A nanobody against a ribosomal protein acetyltransferase

The target is the [ribosomal protein bS18]-alanine N-acetyltransferase of Monoglobus pectinilyticus, and the binder is a nanobody of 125 residues.

Target sequence: MDMIFKPMDESHIDRLLKIEEKCFLGDSWTRLMFESEVKNKISSFIVALSNDEEAILGYCCVWFIADFAEITNIAVSPEFWRQGIGKTILYYIIEKSKKNKCKYINLEVKSTNIAAISLYEKMGFVSVGQRKKYYKDNSDAILMTKDL

Starting nanobody: QVQLVETGGGLVQAGGSLRLSCAASGRTFGIYAMAWFRQAPGTEREFVALIFWGGRTAYADSVKGRFVISRDNDKNMAYLQMNSLKSEDTAIYYCGALVVRDGNEGVLVGSPLYWGQGTQVTVSS

Numbering runs sequentially along each chain and follows no antibody scheme. The site spans target strands bearing W63, E70 to V76 and E108, helices bearing E20, F24, M33 and E37, and loops that include D27, W29 and Y134. In the starting design, CDR1 meets the target's Y134 loop and E70, CDR2 lies near its F68 and R131, and the long CDR3 reaches across much of the site. The framework adds contacts around target I42, W63 and I65.

All structures here are predictions, and every binding outcome is computed from their interfaces rather than measured. Each variant is made from, and compared with, the best design so far, called the parent.

1. F29S, in CDR1, leaves computed binding about the same. The phenylalanine rests against target K136, whereas the serine makes a backbone hydrogen bond to target R131, and several contacts shift elsewhere. The aromatic ring appears dispensable, but the exchange offers no advantage, and the starting design remains the parent.

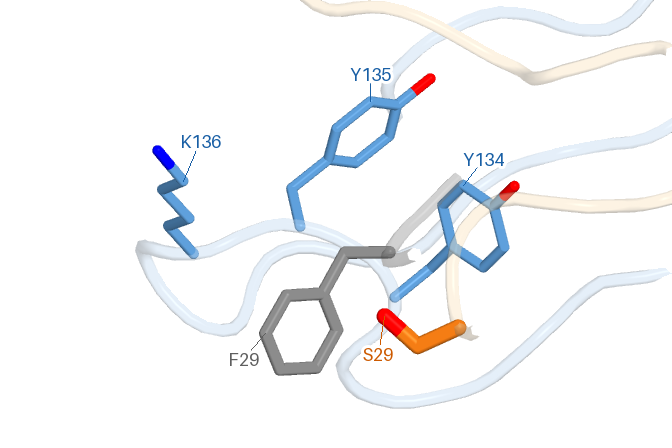
F29S beside target Y134, Y135 and K136, with the old side chain in gray, the new one in orange and target residues in blue. Throughout, dashed lines are the polar contacts of just the one model drawn; the discussion ignores those that don't recur across predictions.

2. Y32R, also in CDR1, is predicted to bind far more tightly. The tyrosine lies against target E70 and E108 and hydrogen-bonds to E70. Arginine occupies the same place and keeps the backbone bond to target Y134, but forms a salt bridge with E70 and a hydrogen bond to the backbone of target I71. A positive group beside two carboxylates is the likely source of the gain. This variant becomes the parent.

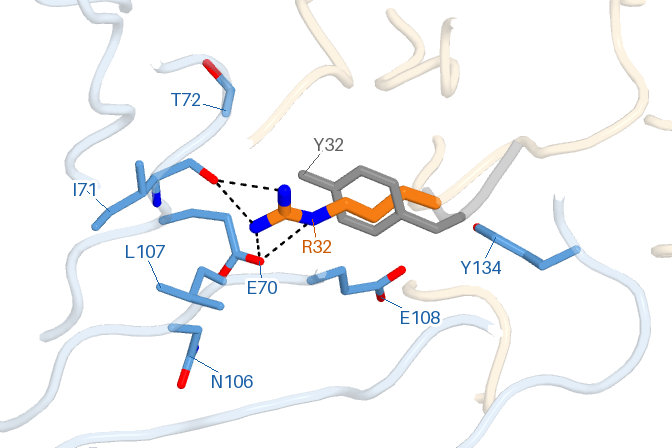
Y32R among target E70, I71, E108 and Y134.

3. With P112K, in CDR3, the modelled interaction gets stronger. Proline touches target W29. Lysine keeps that contact, extends to target M33, pairs with target D27 and hydrogen-bonds to the backbone of target S28. The added contacts may help, but so may the removal of proline, which restricts the backbone and lacks an amide hydrogen; this comparison cannot separate the two. The mutation is carried forward, making Y32R/P112K the parent.

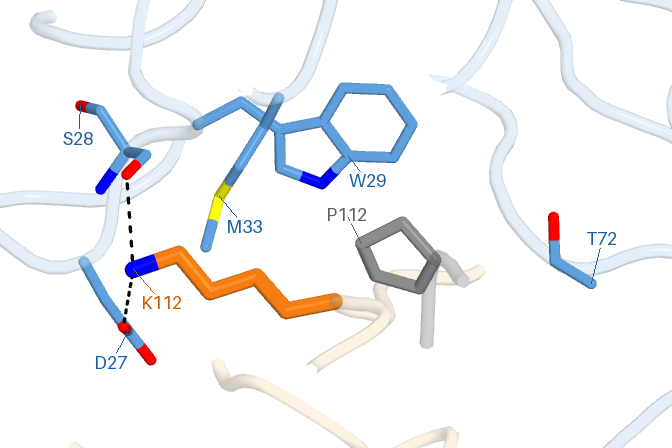
P112K with target D27, S28, W29 and M33.

4. The CDR3 variant S111V scores below the parent. Serine's backbone bonds to target W29, T72 and N73, while its hydroxyl bonds to the backbone of T72. Valine preserves the main-chain bonds but has no hydroxyl. Placing a branched, nonpolar group in this polar setting probably accounts for the decline, and serine is retained.

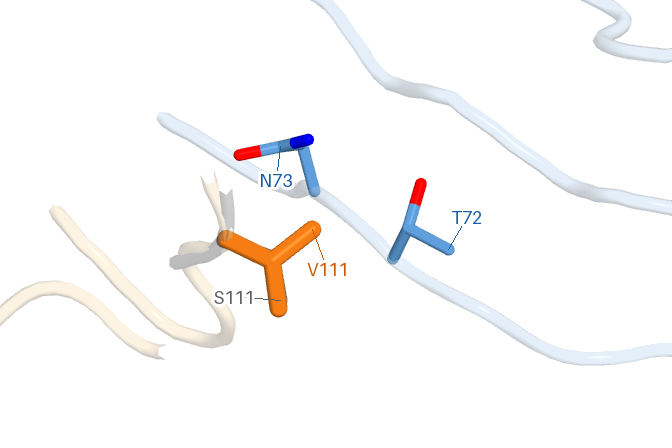
S111V next to target T72 and N73.

5. G30S, in CDR1, makes no appreciable difference to predicted binding. Glycine bonds to target Y134 from backbone to backbone, and serine instead uses its side chain to reach the Y134 backbone. One hydrogen bond seems simply to stand in for another. The parent is unchanged.

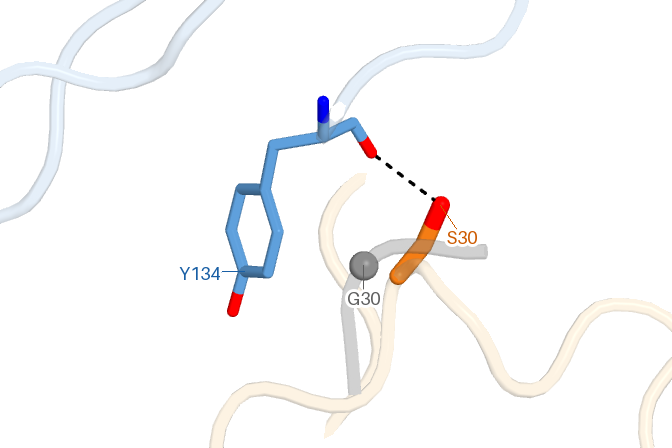
G30S beside target Y134.

6. Computed binding goes down with G106I, in CDR3. Glycine makes a main-chain hydrogen bond with target V76, which disappears as the isoleucine settles against target W81. The loop probably needs glycine's small size or flexibility to approach the strand, and the new hydrophobic contact does not appear to compensate. Glycine stays.

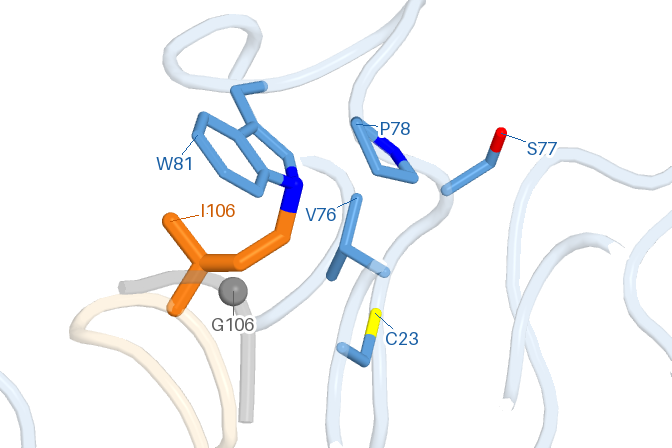
G106I with target C23, V76 and W81.

7. R101K, in CDR3, underperforms in silico. Arginine forms a salt bridge with target E20, lies against target F24, D27 and W29, and hydrogen-bonds to target N73 and the D27 backbone. Lysine retains the salt bridge and the packing but loses those hydrogen bonds. Charge alone thus seems insufficient where a guanidinium group can serve several acceptors at once, and the mutation is dropped.

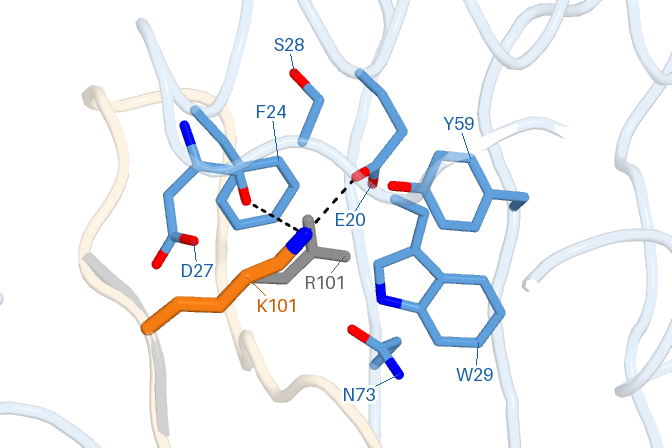
R101K among target E20, F24, D27, W29 and N73.

8. N104R, further along CDR3, scores level with the parent. Both residues hydrogen-bond to the backbone at target K22 and C23 and touch target L25 and W81, although arginine gives up the packing against C23. The new charge finds no acidic partner, which may be why so little changes. The parent keeps its asparagine.

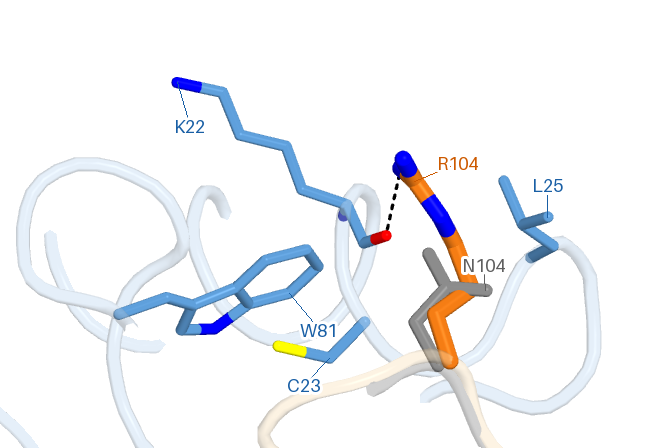
N104R near target K22, C23, L25 and W81.

9. L113R, near the end of CDR3, is predicted to bind more weakly. Leucine sits against target W63. Arginine maintains that contact and adds a salt bridge to target E37 and a hydrogen bond to target S43, while binder S111 loses its packing against target T72 and binder F37 its contact with target N40. The cost of removing water from a charge beside the tryptophan may outweigh the new polar bonds. Leucine is retained.

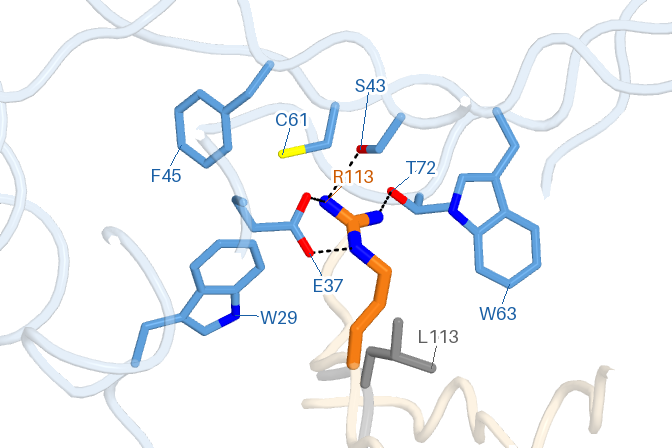
L113R with target E37, S43, W63 and T72.

10. The modelled interaction holds steady with K112T, in CDR3. Threonine gives up lysine's salt bridge to target D27, its bond to target S28 and its packing, and makes a hydrogen bond to target W29 instead. The salt bridge is therefore unlikely to be essential. The earlier gain at this position may owe more to the removal of proline, or the two polar residues may help in different ways. Lysine remains in the parent.

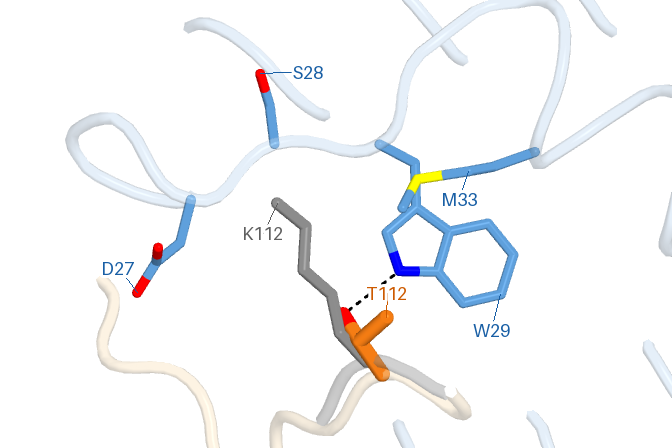
K112T beside target D27, S28, W29 and M33.

11. R101Y, in CDR3, scores below the parent. Tyrosine fits against target F24 and W29 and hydrogen-bonds to W29 and target N73, but arginine's salt bridge to target E20 and its bond to the target D27 backbone are gone. The ring appears to suit the aromatic part of this pocket while leaving the acidic part unsatisfied. It is not adopted.

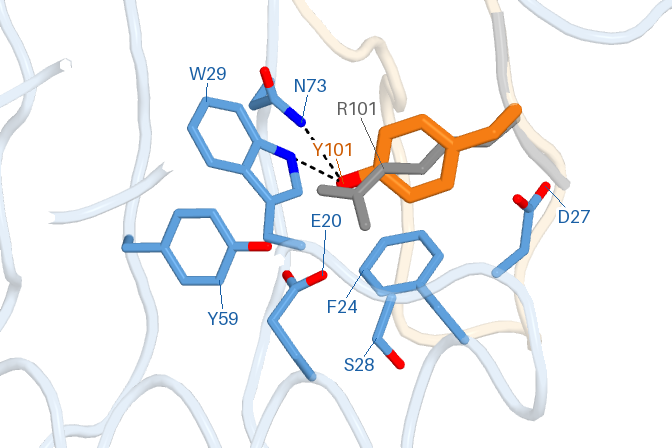
R101Y among target E20, F24, D27, W29 and N73.

12. With L113K, in CDR3, the modelled interaction gets weaker. Like arginine, lysine reaches target E37 and S43 while keeping leucine's contact with target W63. Among the shifts elsewhere, binder R101 loses contact with target W29. Two different cations now give the same result, which supports the inference that a nonpolar side chain suits this position better despite the nearby glutamate. The parent stands.

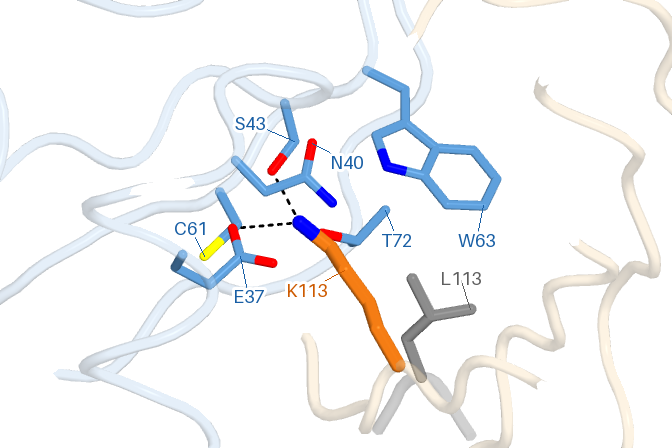
L113K with target E37, N40, S43 and W63.

13. Computed binding goes down when CDR3 carries R101A. Alanine still touches target F24 and D27 but makes none of arginine's polar bonds. Binder K112 shifts to pair with target E20, abandoning its own bonds to target D27 and S28. A charge borrowed from elsewhere in the loop apparently cannot replace the arginine, which is kept.

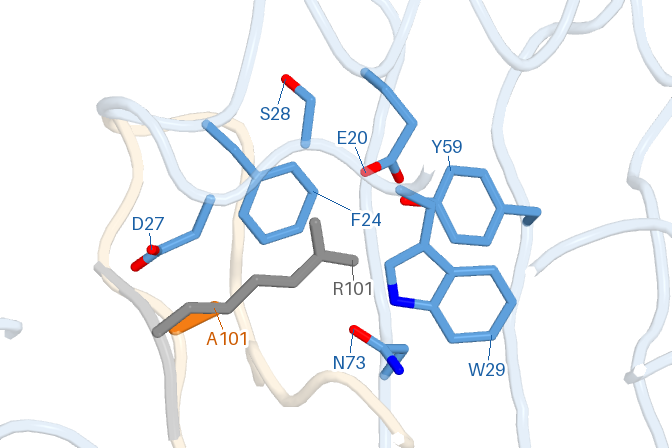
R101A among target E20, F24, D27, S28 and W29.

14. The CDR1 mutation R32H underperforms in silico. In the current parent, arginine forms salt bridges with both target E70 and E108 and bonds to the backbone of target I71. Histidine hydrogen-bonds to the glutamates but loses the ion pairs and the I71 bond. Being shorter and mostly uncharged at neutral pH, it is probably a poorer match for this acidic patch, and it is set aside.

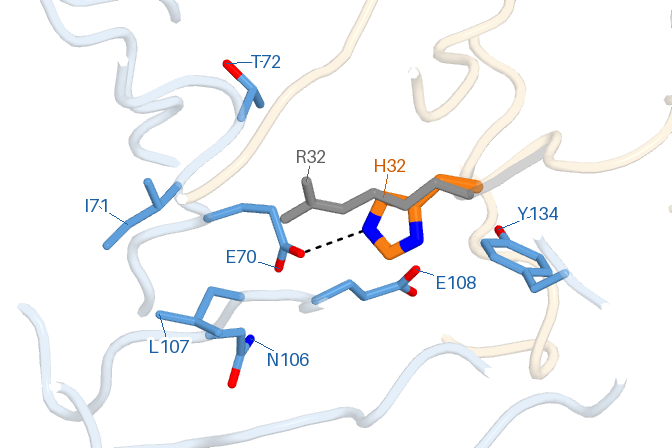
R32H with target E70, I71, E108 and Y134.

15. R101L, in CDR3, is predicted to bind more weakly. Leucine retains contact with target D27 alone, losing the salt bridge to target E20, the hydrogen bonds and the packing against target F24 and W29. Hydrophobic bulk seems no substitute for arginine's reach and polar tip. The parent is unchanged.

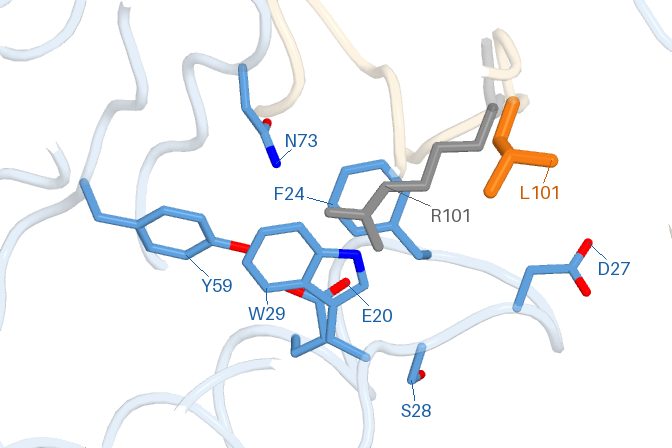
R101L among target E20, F24, D27, W29 and N73.

16. G103L, in CDR3, scores about the same as the parent. Glycine only grazes target C23 and F24, whereas leucine rests against F24. The neighboring binder residue D102 meanwhile loses its salt bridge with target K110 and picks up contacts with target D27 and K136. These gains and losses may cancel, and the mutation is not carried forward.

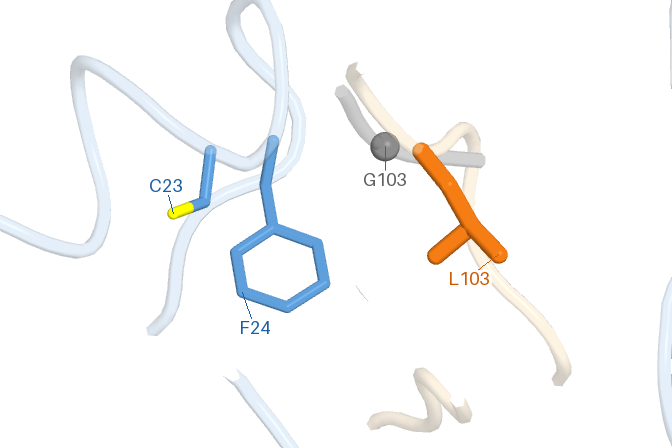
G103L next to target C23 and F24.

17. Predicted binding is essentially unchanged by V109I, in CDR3. Valine lies along target I71, T72 and N73 and shares a main-chain hydrogen bond with target I74. Isoleucine keeps all of this and also presses against target I74, L107 and Y120. There seems to be room for the extra carbon, though the contacts do not explain why it brings no benefit. Valine stays.

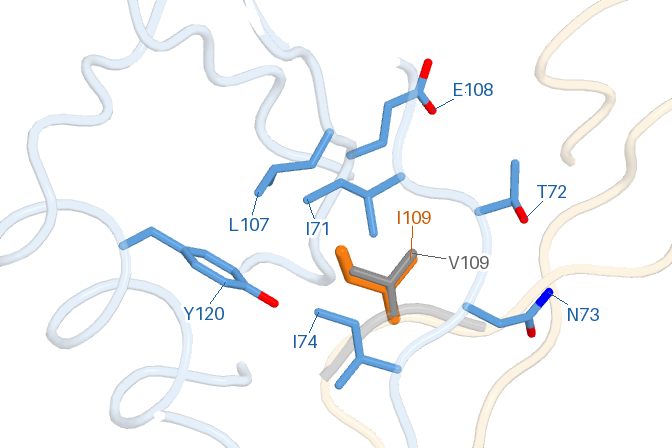
V109I with target I71, T72, N73, I74, L107 and Y120.

18. With R32F, in CDR1, computed binding goes down. Phenylalanine touches target E108 but loses arginine's salt bridges and its hydrogen bonds to target I71 and Y134. Binder R56 also loses its salt bridge with target E70. A nonpolar ring probably leaves these carboxylates poorly compensated, and arginine is retained.

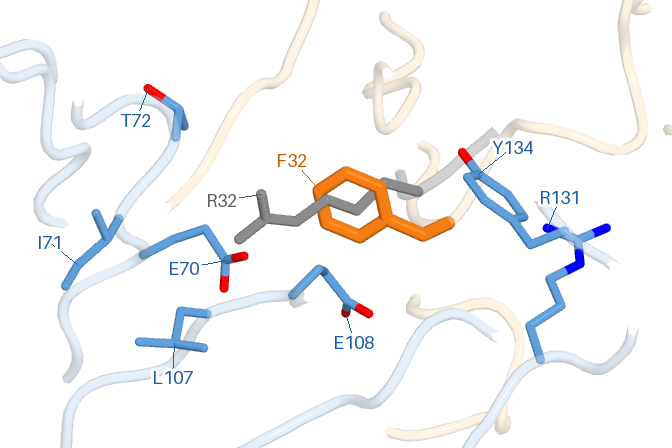
R32F among target E70, I71, E108, R131 and Y134.

The best design overall is Y32R/P112K. It is predicted to bind far more tightly than the starting nanobody, and its interface is modelled with confidence.

Final nanobody: QVQLVETGGGLVQAGGSLRLSCAASGRTFGIRAMAWFRQAPGTEREFVALIFWGGRTAYADSVKGRFVISRDNDKNMAYLQMNSLKSEDTAIYYCGALVVRDGNEGVLVGSKLYWGQGTQVTVSS

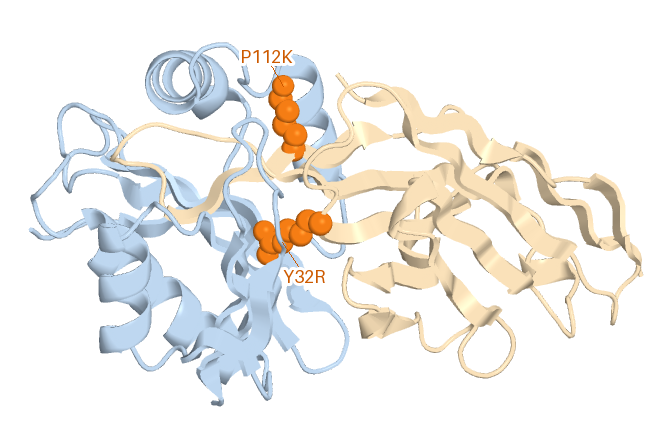
The final complex, with the target in pale blue, the binder in pale orange and the side chains of Y32R/P112K as orange spheres.

Against this target, the predictions favor a binder that places an arginine at each of two acidic sites. Binder R32 pairs with target E70 and E108 and scores above tyrosine, histidine and phenylalanine. Binder R101 pairs with target E20 amid aromatic residues and scores above lysine, tyrosine, alanine and leucine. Both combine positive charge with hydrogen bonding to the target backbone. At binder position 112, lysine is favored over proline, and threonine does about as well as lysine, so a charge appears optional there.

The predictions also favor preserving the stretch of CDR3 that hydrogen-bonds along the target strand from T72 to V76, with glycine at binder position 106 and serine at 111, as well as a nonpolar leucine at 113 against target W63. Binder positions 29, 30, 103, 104 and 109 each tolerate the one substitution tried, without benefit. The changes to avoid are replacing either key arginine, putting branched hydrophobic residues at 106 or 111, and introducing a positive charge at 113, even though it forms a salt bridge in the model.